# Editing a nanobody against 30S ribosomal protein S8

The starting design was a 125-residue nanobody modelled against 30S ribosomal protein S8, with its three CDR loops set on a helix and the neighbouring strands of the target.

Target sequence: MRHDILADVLSSLRNADHVGKKETITPASKLAKEILIILQKNEYIGNFELVENRKGNMFKIELFGKINKCGVIKPRFSVKADGYERFERRFLPSSGVGMLIVSTSKGILPFTEAKKLNIGGKLLAFIY

Starting nanobody: QVQLVETGGGLVQTGGSLRLSCKASGRTELILLMGWFRQAPGKERDFVAKIITFAPRPTYADSVKGRFTISRDNASNMVYLLMNNLKPEDTAVYYCAAMRSVSYRSNSPEAWSYWGQGTQVTVSS

Predicted starting complex, target first:
């Protein structure tokens, strides 16, 4: 069943990157676009491109072998601006390693940017 | 297939302003990045500005930061380059460009798939 596009995207990235593939193809979505920009900016992935196939629009995503682990966070925990450290310890291997991705009133952001803006949100995903 | 048409070029005095427009038509739903390049006589095409089509995230060449503004109208598939405080060294043919990817290497013209025919901008002393 494919009811969570973000989970599918992150699983594809993790699985393909772990076996050393240079690229992977995932379903395209509005949420996936926003996540992929963040991942690229933080050097977890390379370039990504829209491609078409019979099943609709897909992303072709360049991989660098830089993903140790990633996944969706379920449930999407609400977090206050001063509450990120608890979830950092829970989902990330150590302080300053990896990132949490957060849906905020200012858009989808890494948690370090949300902290700088002094805003909370709902946790979407982790990657390291 | 994507077609790009630039308008708005012309002659302007140093310190003046112009606004370039680029209309995209065809399979525009496939475009993730749009931008502007320029080519002075005898030079290669140089990056000017780019914008992600689904987020307001512009990037500028250092030589135009603070003077040029790129923007996009999603409804009309238009991309604009507002050029203020123009200098003689801004004289060039300006090209609109588009691509299906988001790439770190998009400051290089070789990364771009679709190009307009160009519009001349001349800045007189």
């Amino acid at each position: 069943m494919r009811h969570d596009i973000l989970a599918d995207v992150l699983s594809s990235l993790r699985n393909a990157d772990h076996v050393g593939k240079k690229e992977t193809i995932t379903p395209a979505s509005k949420l996936a676009k926003e996540i992929l920009i963040i991942l690229q900016k933080n050097e977890y992935i390379g370039n990504f491109e829209l491609v078409e196939n019979r099943k609709g629009n897909m992303f072709k995503i360049e991989l660098f072998g830089k993903i140790n682990k990633c996944g969706v966070i379920k449930p999407r925990f609400s977090v206050k601006a001063d509450g990120y450290e608890r979830f950092e310890r829970r989902f990330l291997p150590s302080s300053g390693v990896g990132m949490l991705i957060v849906s905020t009133s200012k858009g989808i952001l890494p948690f370090t940017e949300a902290k700088k803006l002094n805003i909370g949100g709902k946790l979407l995903a982790f990657i390291y | 297939q994507v077609q790009l048409v630039e308008t708005g070029g012309g002659l302007v005095q140093t310190g003046g302003s112009l606004r370039l427009s680029c209309k995209a038509s065809g399979r525009t739903e496939l475009i993730l990045l749009m931008g502007w390049f320029r080519q002075a006589p005898g030079k290669e095409r140089d990056f000017v500005a780019k914008i992600i089509t689904f987020a307001p995230r512009p990037t500028y060449a250092d030589s135009v930061k603070g003077r040029f503004t790129i923007s996009r109208d999603n409804a009309s598939n238009m991309v604009y380059l507002l050029m203020n405080n123009l200098k003689p060294e801004d004289t060039a043919v300006y090209y609109c460009a588009a691509m299906r990817s988001v790439s770190y290497r998009s400051n290089s013209p070789e990364a771009w798939s679709y190009w307009g025919q160009g519009t001349q901008v001349t800045v007189s002393s």

Residues are numbered sequentially along each chain, not by an antibody scheme. CDR1 met target Phe48, Leu50 and Glu52, while CDR2 rested on the helix at Lys33, Glu34 and Ile37. CDR3 ran along a strand, where binder Arg100 and Val102 made backbone hydrogen bonds with target Leu50 and Phe48, respectively. All structures and binding changes were computed, and none was checked by experiment.

## Round 1: L32R/R57G

Binder Leu32 in CDR1 lay against target Phe48 and Leu50, while Arg57 in CDR2 formed a salt bridge with target Glu34 and touched Ile37. Against the starting design, L32R/R57G was predicted to be weaker. No reliable pose emerged. Placing a charge on a hydrophobic patch may have been costly, though neither edit was tested alone.

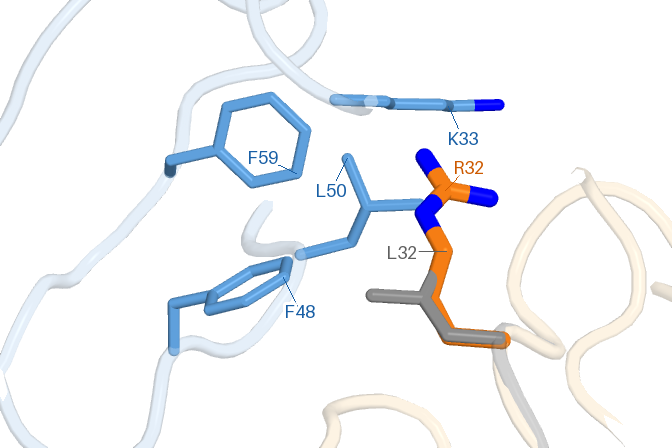
L32R overlaid on the earlier pose, with the old side chain gray, the new one orange, and target Lys33, Phe48, Leu50 and Phe59 blue. The close-ups each come from a single predicted structure, whose polar contacts are dashed; the text goes by what most predictions agree on, which may be fewer bonds.

## Round 2: R27H/L30I

Both CDR1 residues met target Glu52, Arg27 through a salt bridge and Leu30 through packing. The computed verdict was an impaired binder. The variant could not be placed with confidence, but histidine, shorter and mostly neutral, would probably pair poorly with glutamate.

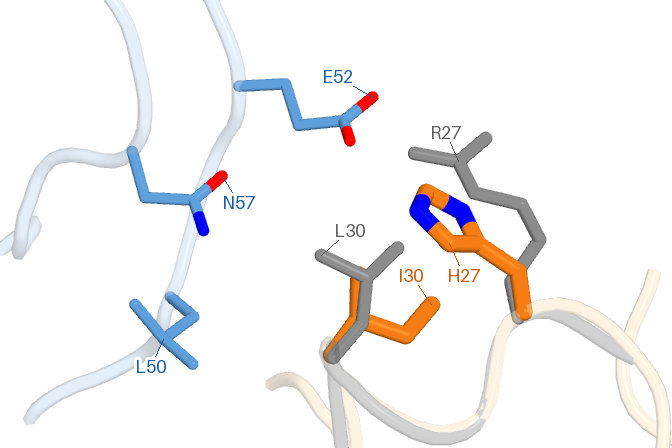
R27H/L30I overlaid on the earlier pose, near target Leu50, Glu52 and Asn57.

## Round 3: L30F/R100L

Binder Leu30 touched target Glu52, and Arg100 in CDR3 hydrogen-bonded to the backbone of target Leu50 through both its main chain and its side chain. The predicted effect on binding was unfavorable. The pose was uncertain, and either the bulkier ring or a hydrophobic group beside the strand could have been responsible.

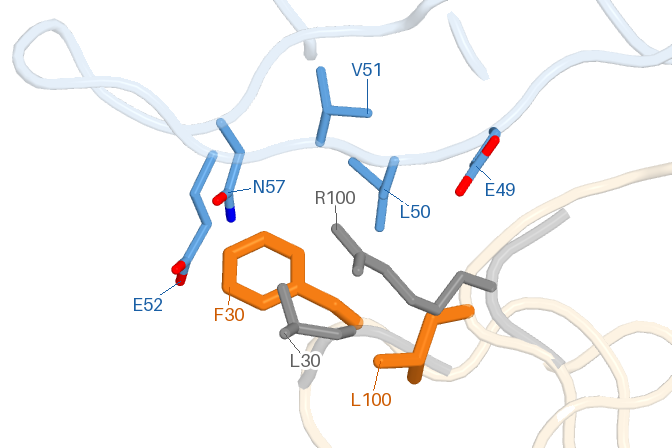
L30F/R100L overlaid on the earlier pose, near target Glu49, Leu50 and Glu52.

## Round 4: L30Q/Y104G

Binder Leu30 rested on target Glu52, while Tyr104 in CDR3 lay against target Gln40 and bonded to Asn47 through its backbone. L30Q/Y104G was predicted to be unfavorable for binding. No dependable pose was found. Glycine may have removed packing and loosened the loop, although the glutamine could also have contributed.

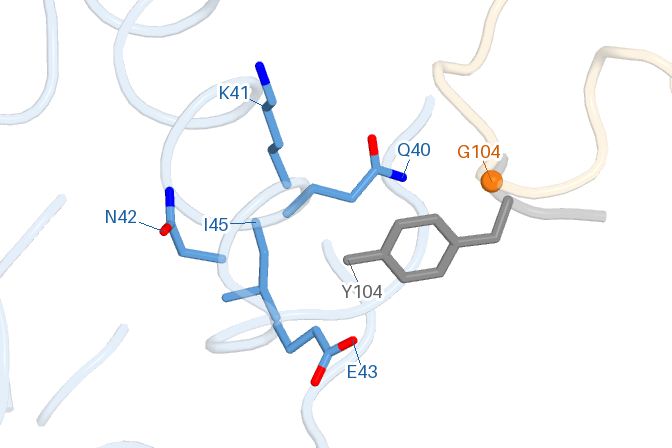
Y104G near target Gln40, Lys41, Glu43 and Ile45.

## Round 5: E29W

Binder Glu29 in CDR1 only grazed target Leu50. Modelled binding of the E29W variant was impaired, leaving the starting design as the best design so far. Its placement was uncertain, perhaps because the large indole was hard to accommodate at this edge of the interface.

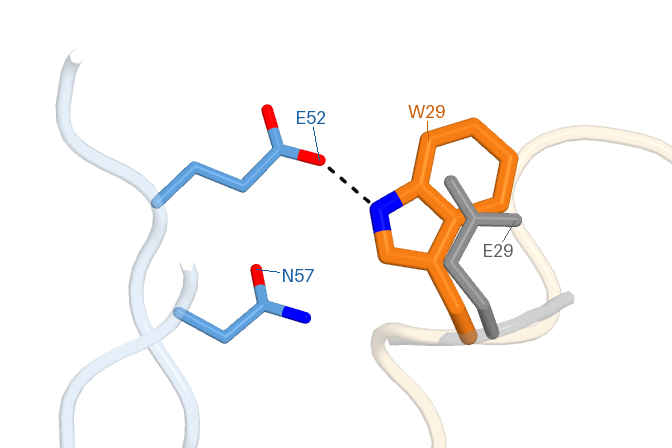
E29W near target Glu52 and Asn57.

## Round 6: R57I/R100S

Binder Arg57 paired with target Glu34 and touched Ile37, while binder Arg100 bonded to the backbone of target Leu50. Against the best design so far, R57I/R100S was predicted to be stronger, and both edits were carried forward. Ile57 made no lasting contact, and Ser100 kept the main-chain bond to Leu50. Both arginine side chains thus appeared dispensable, though the contacts did not explain the gain.

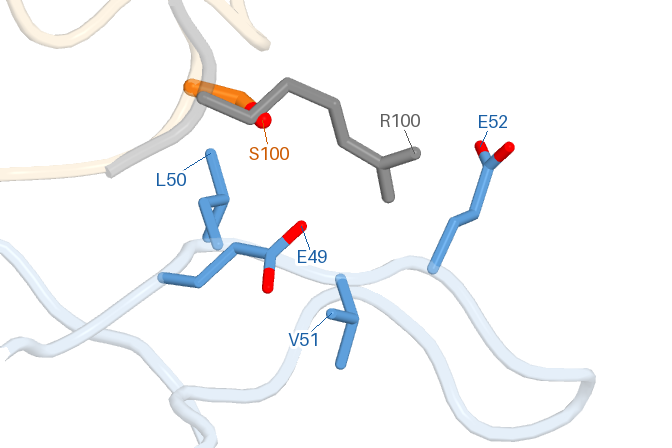
R100S beside target Glu49, Leu50, Val51 and Glu52.

## Round 7: Y104L/A111V

Binder Tyr104 now lay against target Gln40, Gly46 and Phe64, with hydrogen bonds to Asn47 and the Ile45 backbone. Ala111, also in CDR3, had no stable contact. The prediction was an improved binder, and both edits were kept.

Leu104 retained the packing and the Asn47 bond but not the bond to Ile45, and Val111 stayed off the target. Binder Leu30 gained target Leu50, while binder Val102 lost target Ile37. Leucine seemed sufficient for this site, but an indirect contribution from Val111 could not be excluded.

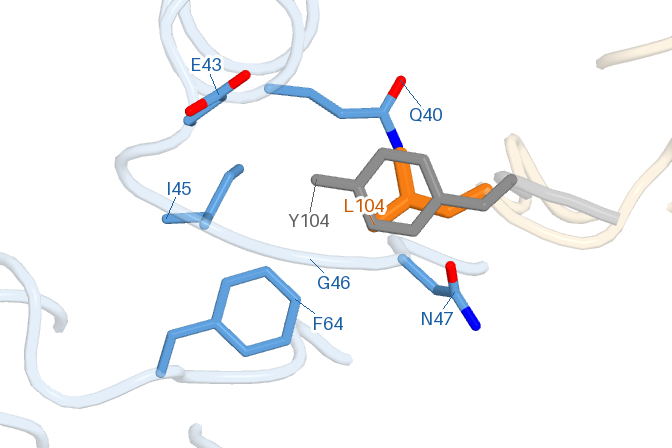
Y104L among target Gln40, Ile45, Gly46, Asn47 and Phe64.

## Round 8: R27F/S101G

Binder Arg27 held the salt bridge to target Glu52, and Ser101 in CDR3 rested on target Glu49. The computed effect on binding was strongly unfavorable. Phe27 found no steady partner, and Gly101 only brushed target Phe48 and Glu49. The lost charge pair and a more flexible CDR3 were both plausible causes.

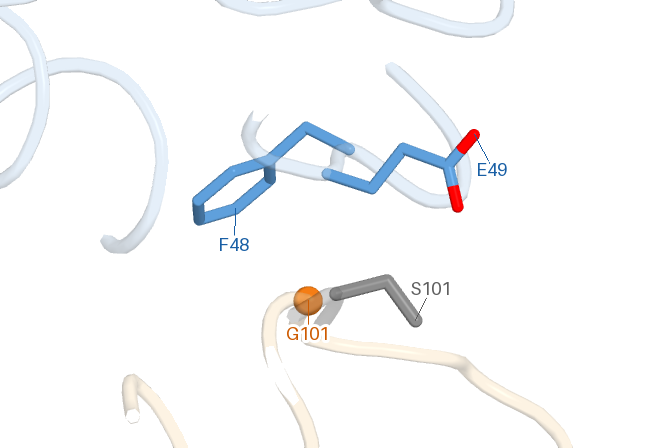
S101G beside target Phe48 and Glu49.

## Round 9: A55L

Binder Ala55 in CDR2 had no consistent contact with the target. A55L was predicted to favor binding and was carried forward. Leu55 reached Glu34 on the target helix. Binder Val102 regained target Ile37, while binder Phe54 lost target Phe48. The longer side chain probably helped by covering the aliphatic part of Glu34.

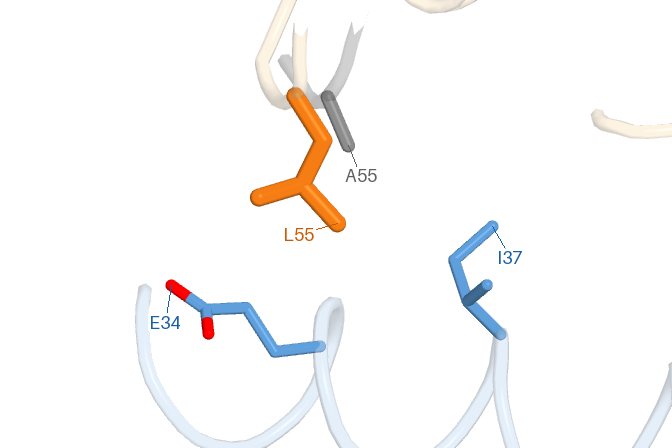
A55L beside target Glu34 and Ile37.

## Round 10: L55T/S101R

Binder Leu55 lay on target Glu34, and binder Ser101 on target Glu49. Predicted binding of the L55T/S101R variant was impaired. Thr55 only grazed target Ile37, and Arg101 touched target Asn47 and Glu49 without forming a salt bridge. Binder Ser103 and Leu104 gained contacts, but Leu30 and Leu32 lost some packing, and Ser100 lost a hydrogen bond to target Glu49. Reduced helix coverage or a shift around the arginine may have been responsible.

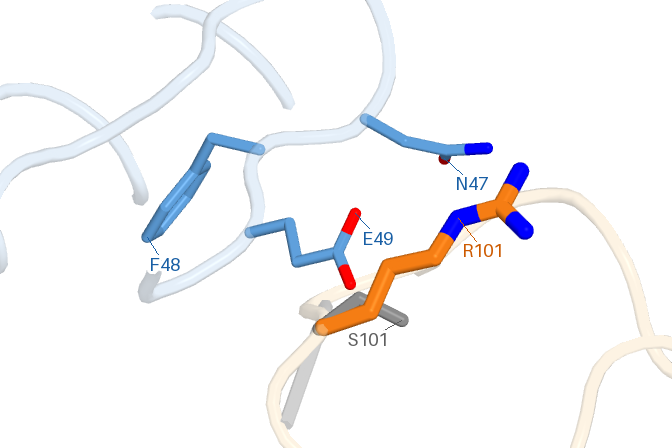
S101R beside target Asn47, Phe48 and Glu49.

## Round 11: L30Q/V102R

Binder Leu30 touched target Leu50. Val102 in CDR3 sat against target Ile37 and Phe48, its backbone bonded to Gln40 and Phe48. Against the best design so far, L30Q/V102R was predicted to be far weaker. No trustworthy pose emerged. A long, charged side chain probably suited the valine's hydrophobic site poorly, although L30Q, also present in round 4, may have shared the blame.

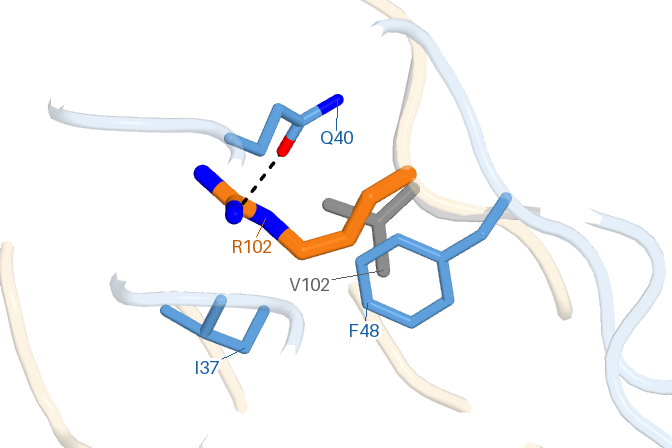
V102R near target Ile37, Gln40 and Phe48.

## Round 12: E29D/I52L

Binder Glu29 lightly touched target Leu50, and Ile52 in CDR2 now only skimmed target Ile37. The computed verdict was an improved binder, and both edits were retained. Asp29 remained marginal, whereas Leu52 settled against Ile37. This suggested a better fit to the helix, though the two edits were not separated.

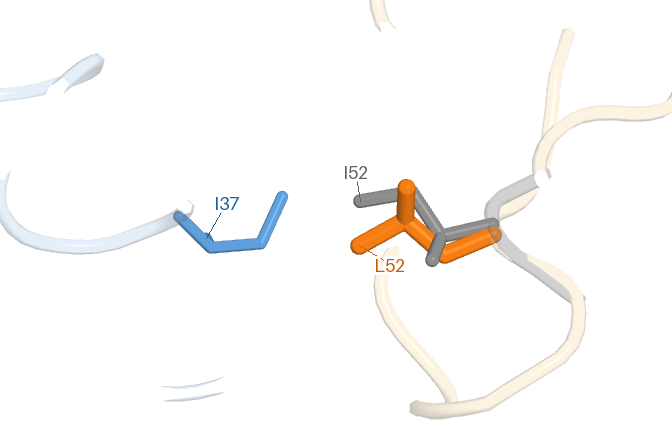
I52L beside target Ile37.

## Round 13: S103N

Binder Ser103 in CDR3 made only glancing contact with target Gln40 and Asn47. The predicted effect of S103N was unfavorable. Asn103 packed and hydrogen-bonded with Asn47, binder Arg105 gained a salt bridge to target Glu43, and the backbone bond of binder Leu104 moved from Asn47 to Gln40. Binder Leu32 and Leu104 lost target Phe48 and Gly46, respectively. The new polar contacts apparently did not repay those losses.

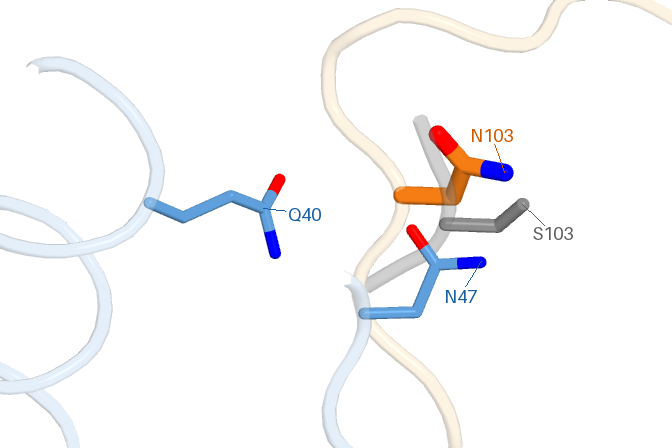
S103N beside target Gln40 and Asn47.

## Round 14: S103T

The same binder serine, lightly touching target Gln40 and Asn47, became threonine. S103T was computed to be unfavorable for binding. Thr103 rested on Asn47, while binder Leu104 exchanged target Gly46 and Phe64 for Ile37 and Lys41, its backbone bond again moving to Gln40. Both larger residues at position 103 therefore seemed to displace the neighbouring leucine.

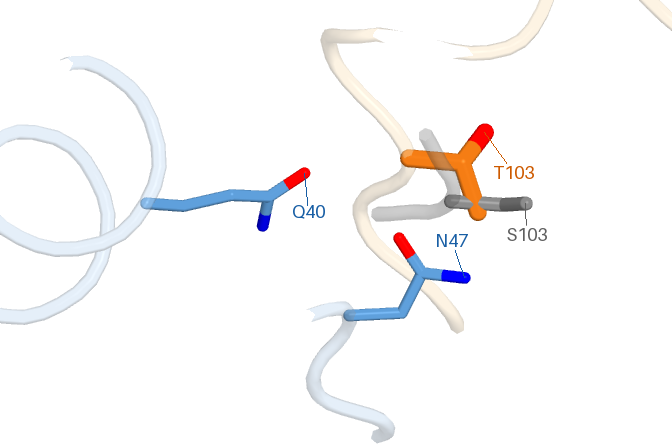
S103T beside target Gln40 and Asn47.

## Round 15: S101Y/L104V

Binder Ser101 touched target Glu49, while binder Leu104 covered target Gln40, Gly46 and Phe64 and bonded to Asn47. Modelled binding of this variant was greatly impaired. Tyr101 still touched Glu49, and binder Ser103 gained a hydrogen bond to Asn47. Val104 kept Gln40 and the backbone bond but lost Gly46 and Phe64. Valine was probably too short, though the bulky tyrosine may also have mattered.

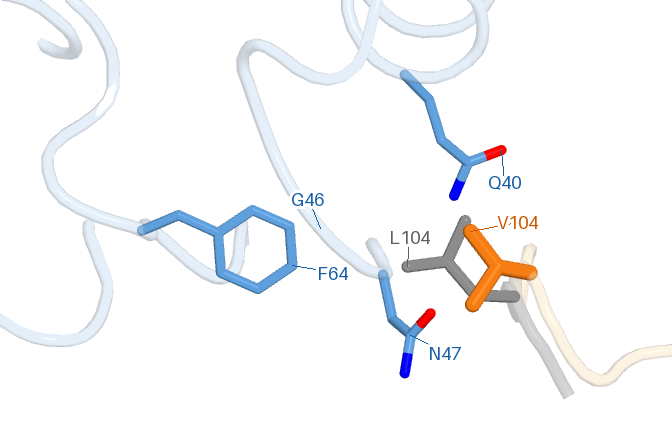
L104V among target Gln40, Gly46, Asn47 and Phe64.

## The resulting design: E29D/I52L/A55L/R57I/R100S/Y104L/A111V

The design from round 12 was the best overall. It was predicted to bind far better than the start, with a confidently modelled interface.

Final nanobody: QVQLVETGGGLVQTGGSLRLSCKASGRTDLILLMGWFRQAPGKERDFVAKILTFLPIPTYADSVKGRFTISRDNASNMVYLLMNNLKPEDTAVYYCAAMSSVSLRSNSPEVWSYWGQGTQVTVSS

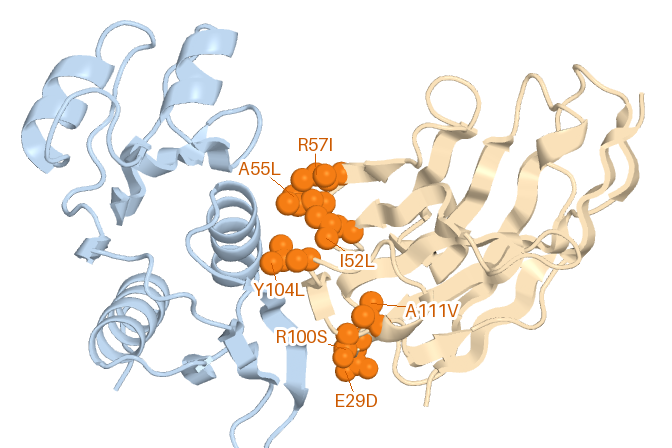
The final complex, with the target pale blue, the binder pale orange, and side chains that differ from the start as orange spheres.

## What the target wants from a binder

The predictions favored a CDR3 that paired its backbone with the target strand, through binder Ser100 and Val102 to target Leu50 and Phe48. Small serines suited binder positions 100, 101 and 103. Beside them, Val102 supplied a compact hydrophobic group for target Ile37 and Phe48, and binder Leu104 had the length to reach target Gly46 and Phe64.

On the helix, the favored design used hydrophobic CDR2 residues, with Leu52, Phe54 and Leu55 covering target Lys33, Glu34 and Ile37. In CDR1, it kept Leu30 and Leu32 over the target's Phe48 and Leu50 patch, and Arg27 paired with target Glu52.

The predictions disfavored tryptophan at binder position 29 and larger residues at 103, even when these added polar contacts. With less certainty, because the edits came in pairs, they also argued against arginine at 32 or 102, glycine or bulky residues at 101, side chains shorter than leucine at 104, and replacing Arg27 or Leu30.